# Fitting a minibinder to a bacterial toxin

The target is the toxin component of a toxin-antitoxin system from Actinomycetes: MIVDMPEEFFDYLDRLEAKVTAGDVHSIKVLAHVVAALADLAALEVPPTEDTPGLKRVRQSRRYQVWRTAHPYDPGVAVRVICWFPPNSDTVVVTLLAADKARMGDVFYSSVGPRADAAIDRWISETEGGTSDD

The starting design is a 93-residue helical minibinder: DEIEEEEEEIMEEIEELMEELEELEDSEETELVRQLLEKVRELFREYRRRRRSGSSSMSPSSIRLFLKIFRLILIIIRILVKAIIRKQKKRKQ

This is the structural model for those sequences.
Amino acid sequence: MIVDMPEEFFDYLDRLEAKVTAGDVHSIKVLAHVVAALADLAALEVPPTEDTPGLKRVRQSRRYQVWRTAHPYDPGVAVRVICWFPPNSDTVVVTLLAADKARMGDVFYSSVGPRADAAIDRWISETEGGTSDD
Amino acid sequence: DEIEEEEEEIMEEIEELMEELEELEDSEETELVRQLLEKVRELFREYRRRRRSGSSSMSPSSIRLFLKIFRLILIIIRILVKAIIRKQKKRKQ
Repeated sequence: MIVDMPEEFFDYLDRLEAKVTAGDVHSIKVLAHVVAALADLAALEVPPTEDTPGLKRVRQSRRYQVWRTAHPYDPGVAVRVICWFPPNSDTVVVTLLAADKARMGDVFYSSVGPRADAAIDRWISETEGGTSDD
Repeated sequence: DEIEEEEEEIMEEIEELMEELEELEDSEETELVRQLLEKVRELFREYRRRRRSGSSSMSPSSIRLFLKIFRLILIIIRILVKAIIRKQKKRKQ
């Protein structure tokens, strides 16, 4: 599938780049796992219809049903990509990354639905040239 | 064409890093970095195949994303290679 993301995600990647360039070991590991997750998404032939070991529905989804990647077992690293599959599309949209084991708890998941919805609305606006008018 | 040029630059950097790794003493660290770089090369070739084939229409933002990710990965690999070189020089003193 084609992997895409809203423009604001590039700001995250720029911040990650700054930490990686500074030699931060945690950020280097985070990027390696981000790449693995994106590669798995790119390798999908069709959107998922059911949970798999590598890709599961997020229970806290609200407006849009989002999915989470499994993170590889690696002590001290917890990376999870939250993504959305637009209907009738060969694209998968990355909406969020969770890259901090201290932030993988209840606080992160309680906000995932609204945050993913906002990222998806942003991507739709950017991609469809859109005015999302009320 | 600018995309093709950037892709060629990325491939050249990958091959340069492969050559640098081959000059280093074998170690657990060197092997892990070599395996990572080989995976990166495989992914980059698959990305180029998909973009060039026209069978999957990649958006400009998707192309920009893939190129940004590959460049970030190569920055990491360059840092890791430099760290290995430093460590091997220290042991030879």

The binder's third helix lies across the target's N-terminal strand (I2, V3, D4), the helix carrying E7, F10, D14 and E17, and a hydrophobic stretch from I28 to L38. Its second helix and the following loop sit near one end of this site. All structures and binding effects here are computed estimates, and only experiments could confirm them.

## The hydrophobic face and its edges

The first variant pairs L43I with L65M. Binder L43, on helix 2, has no lasting target contact, while L65, on helix 3, rests against the target's V3, D4, M5 and F10. The pair ranks far worse than the start, and no reliable bound structure emerges. Either substitution could be responsible.

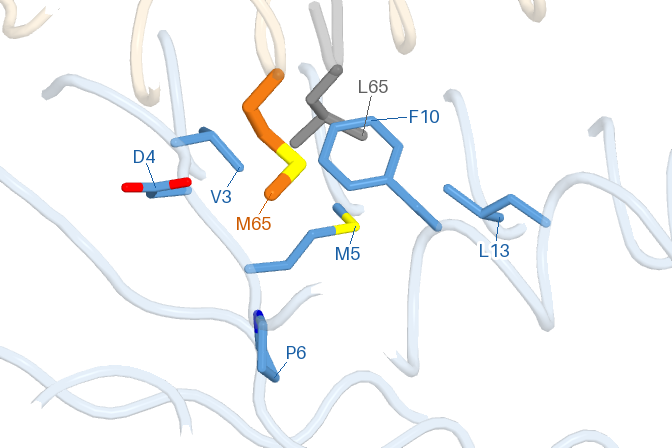
L65M near target V3, D4, M5 and F10, with the old side chain in gray, the new one in orange and target residues in blue. Dashes in these pictures mark polar contacts in a single prediction; the discussion ignores those that don't recur across predictions.

Next come F66M, L80F and R86E, all on helix 3. Of the old residues, only F66 keeps in contact with the target, at V3. This variant is a better predicted binder and becomes the working design. None of the new side chains makes a persistent contact, and some packing elsewhere disappears, so the contacts leave the gain unexplained.

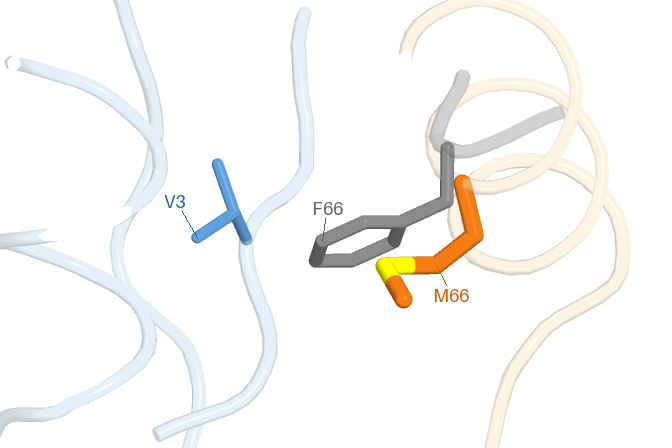
F66M beside target V3.

R64W replaces a helix 3 arginine that forms a salt bridge with target E7 and lies against F10. It underperforms the working design in silico. Tryptophan only grazes F10, and binder S61 and S62 lose their hydrogen bonds to the target strand. Arginine probably suits this spot because it offers both a charge for E7 and a long aliphatic stem for F10.

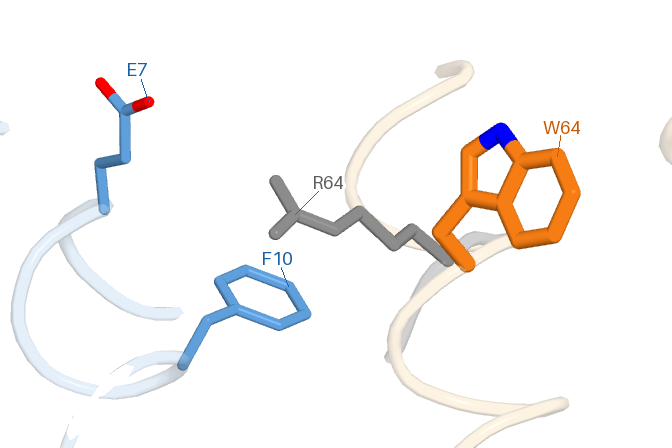
R64W with target E7 and F10.

Another variant combines R50K with L65M. Binder R50, on helix 2, has no stable contact at this stage, and L65 still touches target V3, D4, M5 and F10. The combination ranks better, and both substitutions are kept. K50 brushes the target's M1 and I2, while M65 sits against D4, M5 and F10. Binder L43 now meets target A43, and binder M58 and M66 reach I2. The interface may have settled differently, though this pair cannot show which substitution helps.

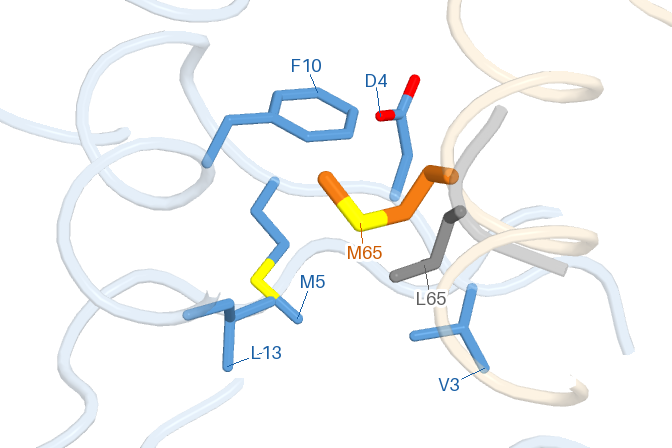
L65M among target V3, D4, M5, F10 and L13.

## Helix 2 and the neighboring core

L43I now comes alone, altering the leucine that touches target A43. The result is a poorer predicted binder. Isoleucine does not hold that contact, and binder S62 loses its hydrogen bond to target D4. Branching next to the backbone may keep isoleucine from reaching as leucine does.

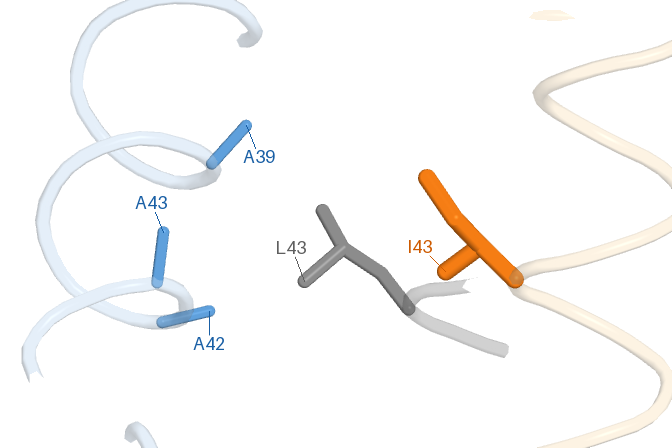
L43I near target A39, A42 and A43.

L43Y and M66E together change that same leucine and the methionine lying against target I2 and V3. In silico, they underperform by a wide margin. Y43 merely skims target A42, E66 skims V3, and binder M58 leaves I2. A charge beside hydrophobic strand residues is plausibly costly, but the bulky tyrosine could also be to blame.

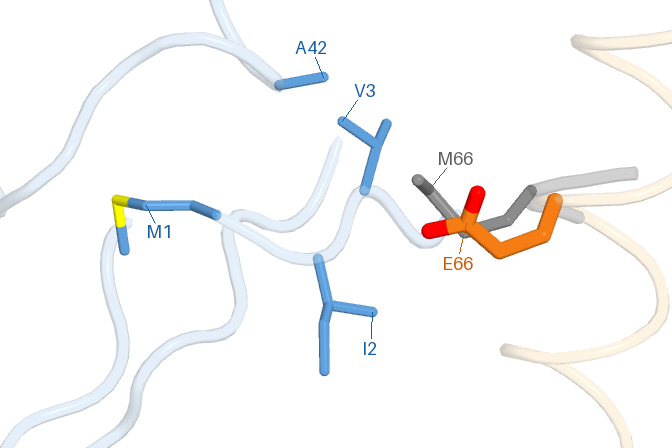
M66E with target M1, I2, V3 and A42.

L43V puts a smaller side chain in place of the leucine against target A43. It ranks far worse. Valine makes no lasting contact, and binder M65 and M66 lose their packing on target D4 and I2, respectively. Valine branches like isoleucine but is shorter, which supports the idea that reach matters here.

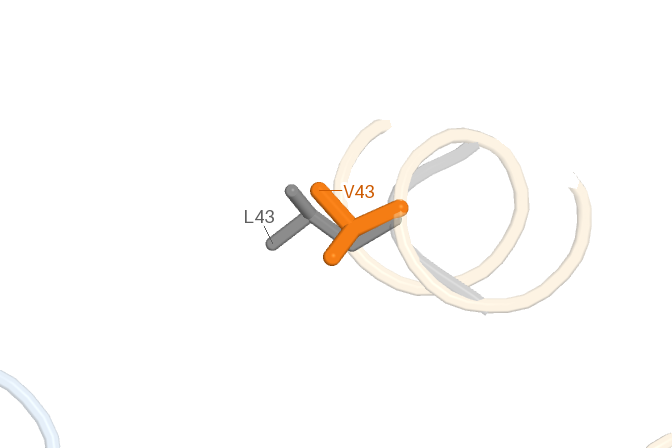
L43V, with the old binder laid onto the new pose and no target residue close enough to draw.

M65L restores the original leucine where methionine touches target D4, M5 and F10. This reversal ranks worse, so M65 stays. Leucine contacts V3, M5 and F10, and hydrogen bonds to the strand rearrange, while binder L43 and M66 slip away from target A43 and I2. Methionine's flexibility may let those neighbors sit better. Its advantage seems to depend on context, given how it fares alongside L43I in the starting design.

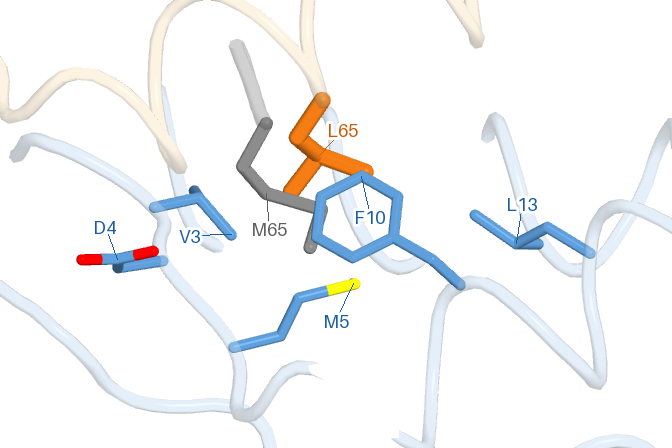
M65L among target V3, D4, M5, F10 and L13.

## Along the target's N-terminal strand

S62D arrives with M66A. Early in helix 3, binder S62 hydrogen-bonds to target D4, and M66 covers I2 and V3. The variant is a much poorer predicted binder, with no dependable pose. Aspartate could repel D4, and alanine would remove hydrophobic cover, but the two effects cannot be separated.

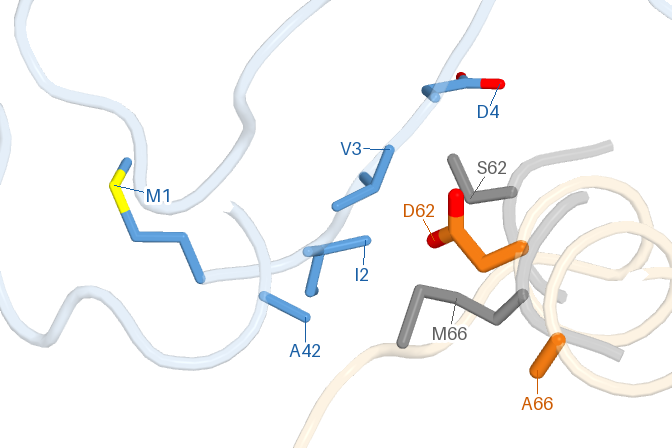
S62D and M66A near target I2, V3, D4 and A42.

S62G removes the serine side chain at the position bonded to target D4. It outperforms the working design in silico and is carried forward. Glycine makes only light contact with I2, V3 and D4, so added packing does not explain the gain. Having no side chain may let the helix approach the strand more comfortably.

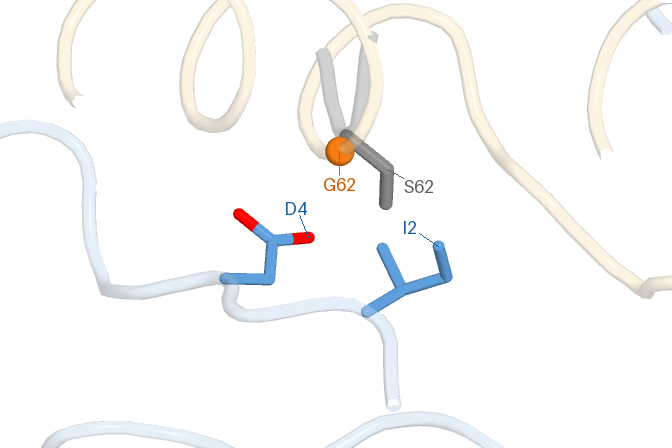
S62G beside target I2 and D4.

## The two ends of helix 3

Y47K, I76K and F80H go in together. Binder Y47, on helix 2, grazes target I2. Farther along helix 3, I76 nestles against target L31 and A32, and F80 brushes A32. The variant ranks far worse, and its placement on the target is uncertain. Lysine at position 76 is a reasonable suspect, since it brings charge to a hydrophobic patch, but it is not tested alone.

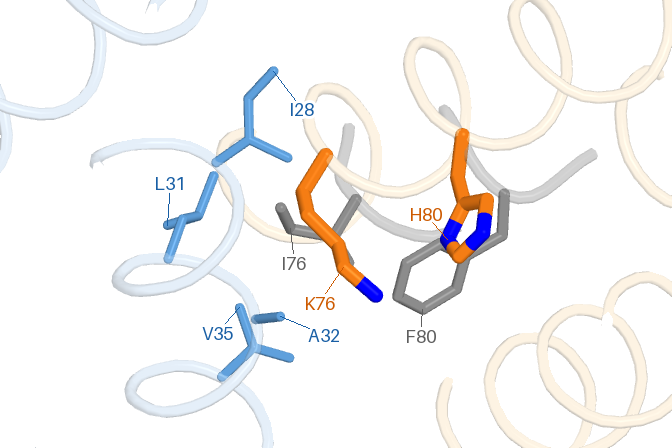
I76K and F80H near target I28, L31, A32 and V35.

Back at the start of the helix, G62K puts lysine where glycine lightly touches target I2, V3 and D4. Predicted binding is far poorer, and no trustworthy complex forms in the model. Although lysine could in principle pair with D4, there is probably too little room, consistent with glycine ranking above serine.

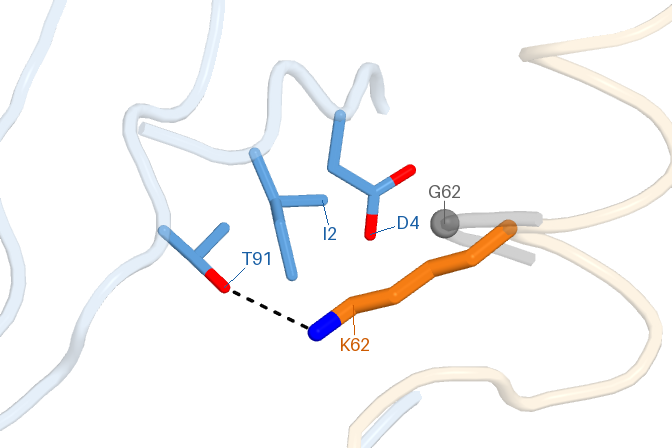
G62K with target I2, D4 and T91.

## The central pocket and its surroundings

M65W and I69M change the middle of the binding face, where M65 touches target V3, D4, M5 and F10, and I69 touches V3 and L38. Together they underperform badly in silico, leaving the binding pose unresolved. Tryptophan may overfill the pocket, although the substitution at 69 could contribute.

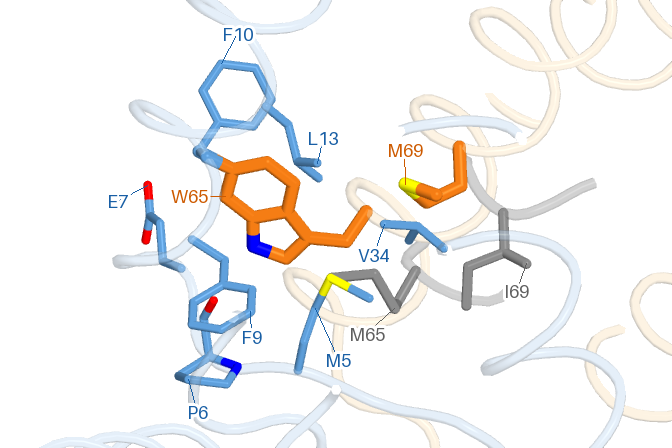
M65W and I69M near target M5, F9, F10, L13 and V34.

In the loop before helix 3, M58I replaces a methionine resting on target I2. This variant ranks better and becomes the working design. Isoleucine keeps the same partner, so the contacts offer no clear explanation. A less flexible side chain might steady the loop.

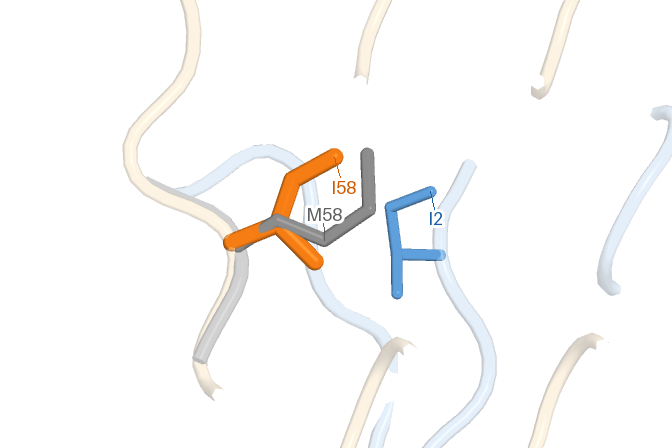
M58I beside target I2.

K50R alters the helix 2 lysine, which now forms a salt bridge with target D90. The ranking is essentially unchanged, and K50 stays. Arginine makes the same bridge, and binder L43 picks up target A39. Either positive side chain appears to serve.

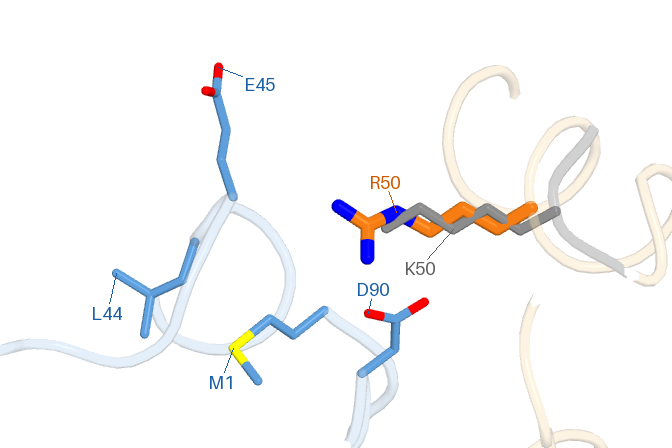
K50R with target M1, L44, E45 and D90.

M65F puts an aromatic ring in place of the methionine now touching target V3, D4, M5, F10 and L13. It is a far poorer predicted binder. Phenylalanine contacts M5, F9, F10 and L13, but the pose shifts, and binder L43, M66 and I69 lose target A43, I2 and V3, respectively. The rigid ring seems to fit only at its neighbors' expense.

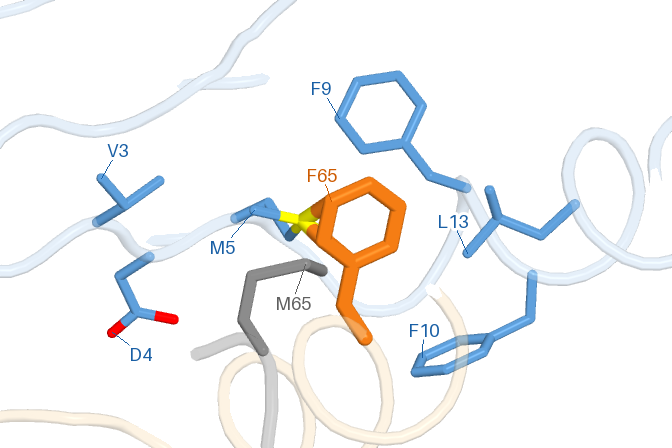
M65F among target V3, D4, M5, F9, F10 and L13.

## What this target wants

The best design carries R50K, M58I, S62G, L65M, F66M, L80F and R86E. It ranks far better than the start and has a confidently predicted interface. Its sequence is: DEIEEEEEEIMEEIEELMEELEELEDSEETELVRQLLEKVRELFREYRRKRRSGSSSISPSGIRMMLKIFRLILIIIRIFVKAIIEKQKKRKQ

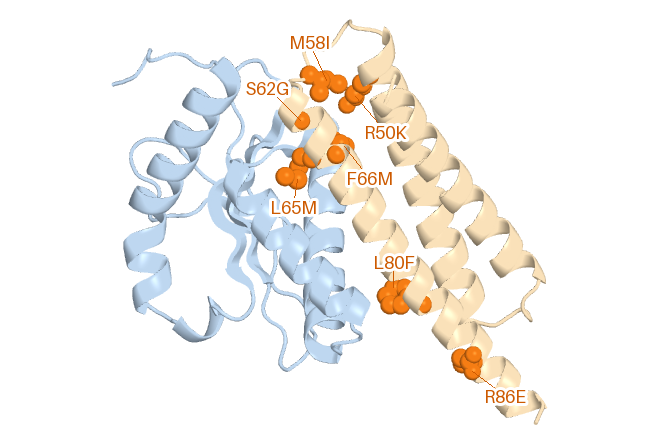
The final complex, with the target in pale blue, the binder in pale orange and side chains that differ from the start as orange spheres.

The predictions favor a hydrophobic face on helix 3, with flexible methionine at 65 against target V3, M5, F10 and L13. Binder M66 and I58 cover target I2, and binder I69, L72, I73, I76 and I79 continue the face over the target's helices, though these five are never varied alone. On helix 2, leucine is preferred at 43, facing target A43.

Polar contacts line the edges. Binder S59, S61 and the backbone of G62 hydrogen-bond to target D4, with glycine the favored residue at 62. Positive side chains meet the target's acids: R64 pairs with E7, K68 with D14 and E17, and lysine or arginine at 50 with D90.

The models disfavor isoleucine or valine at 43, lysine at 62, tryptophan at 64 and an aromatic ring at 65. Charge at 66 or 76, alanine at 66 and aspartate at 62 also look risky, though that evidence comes only from combined substitutions.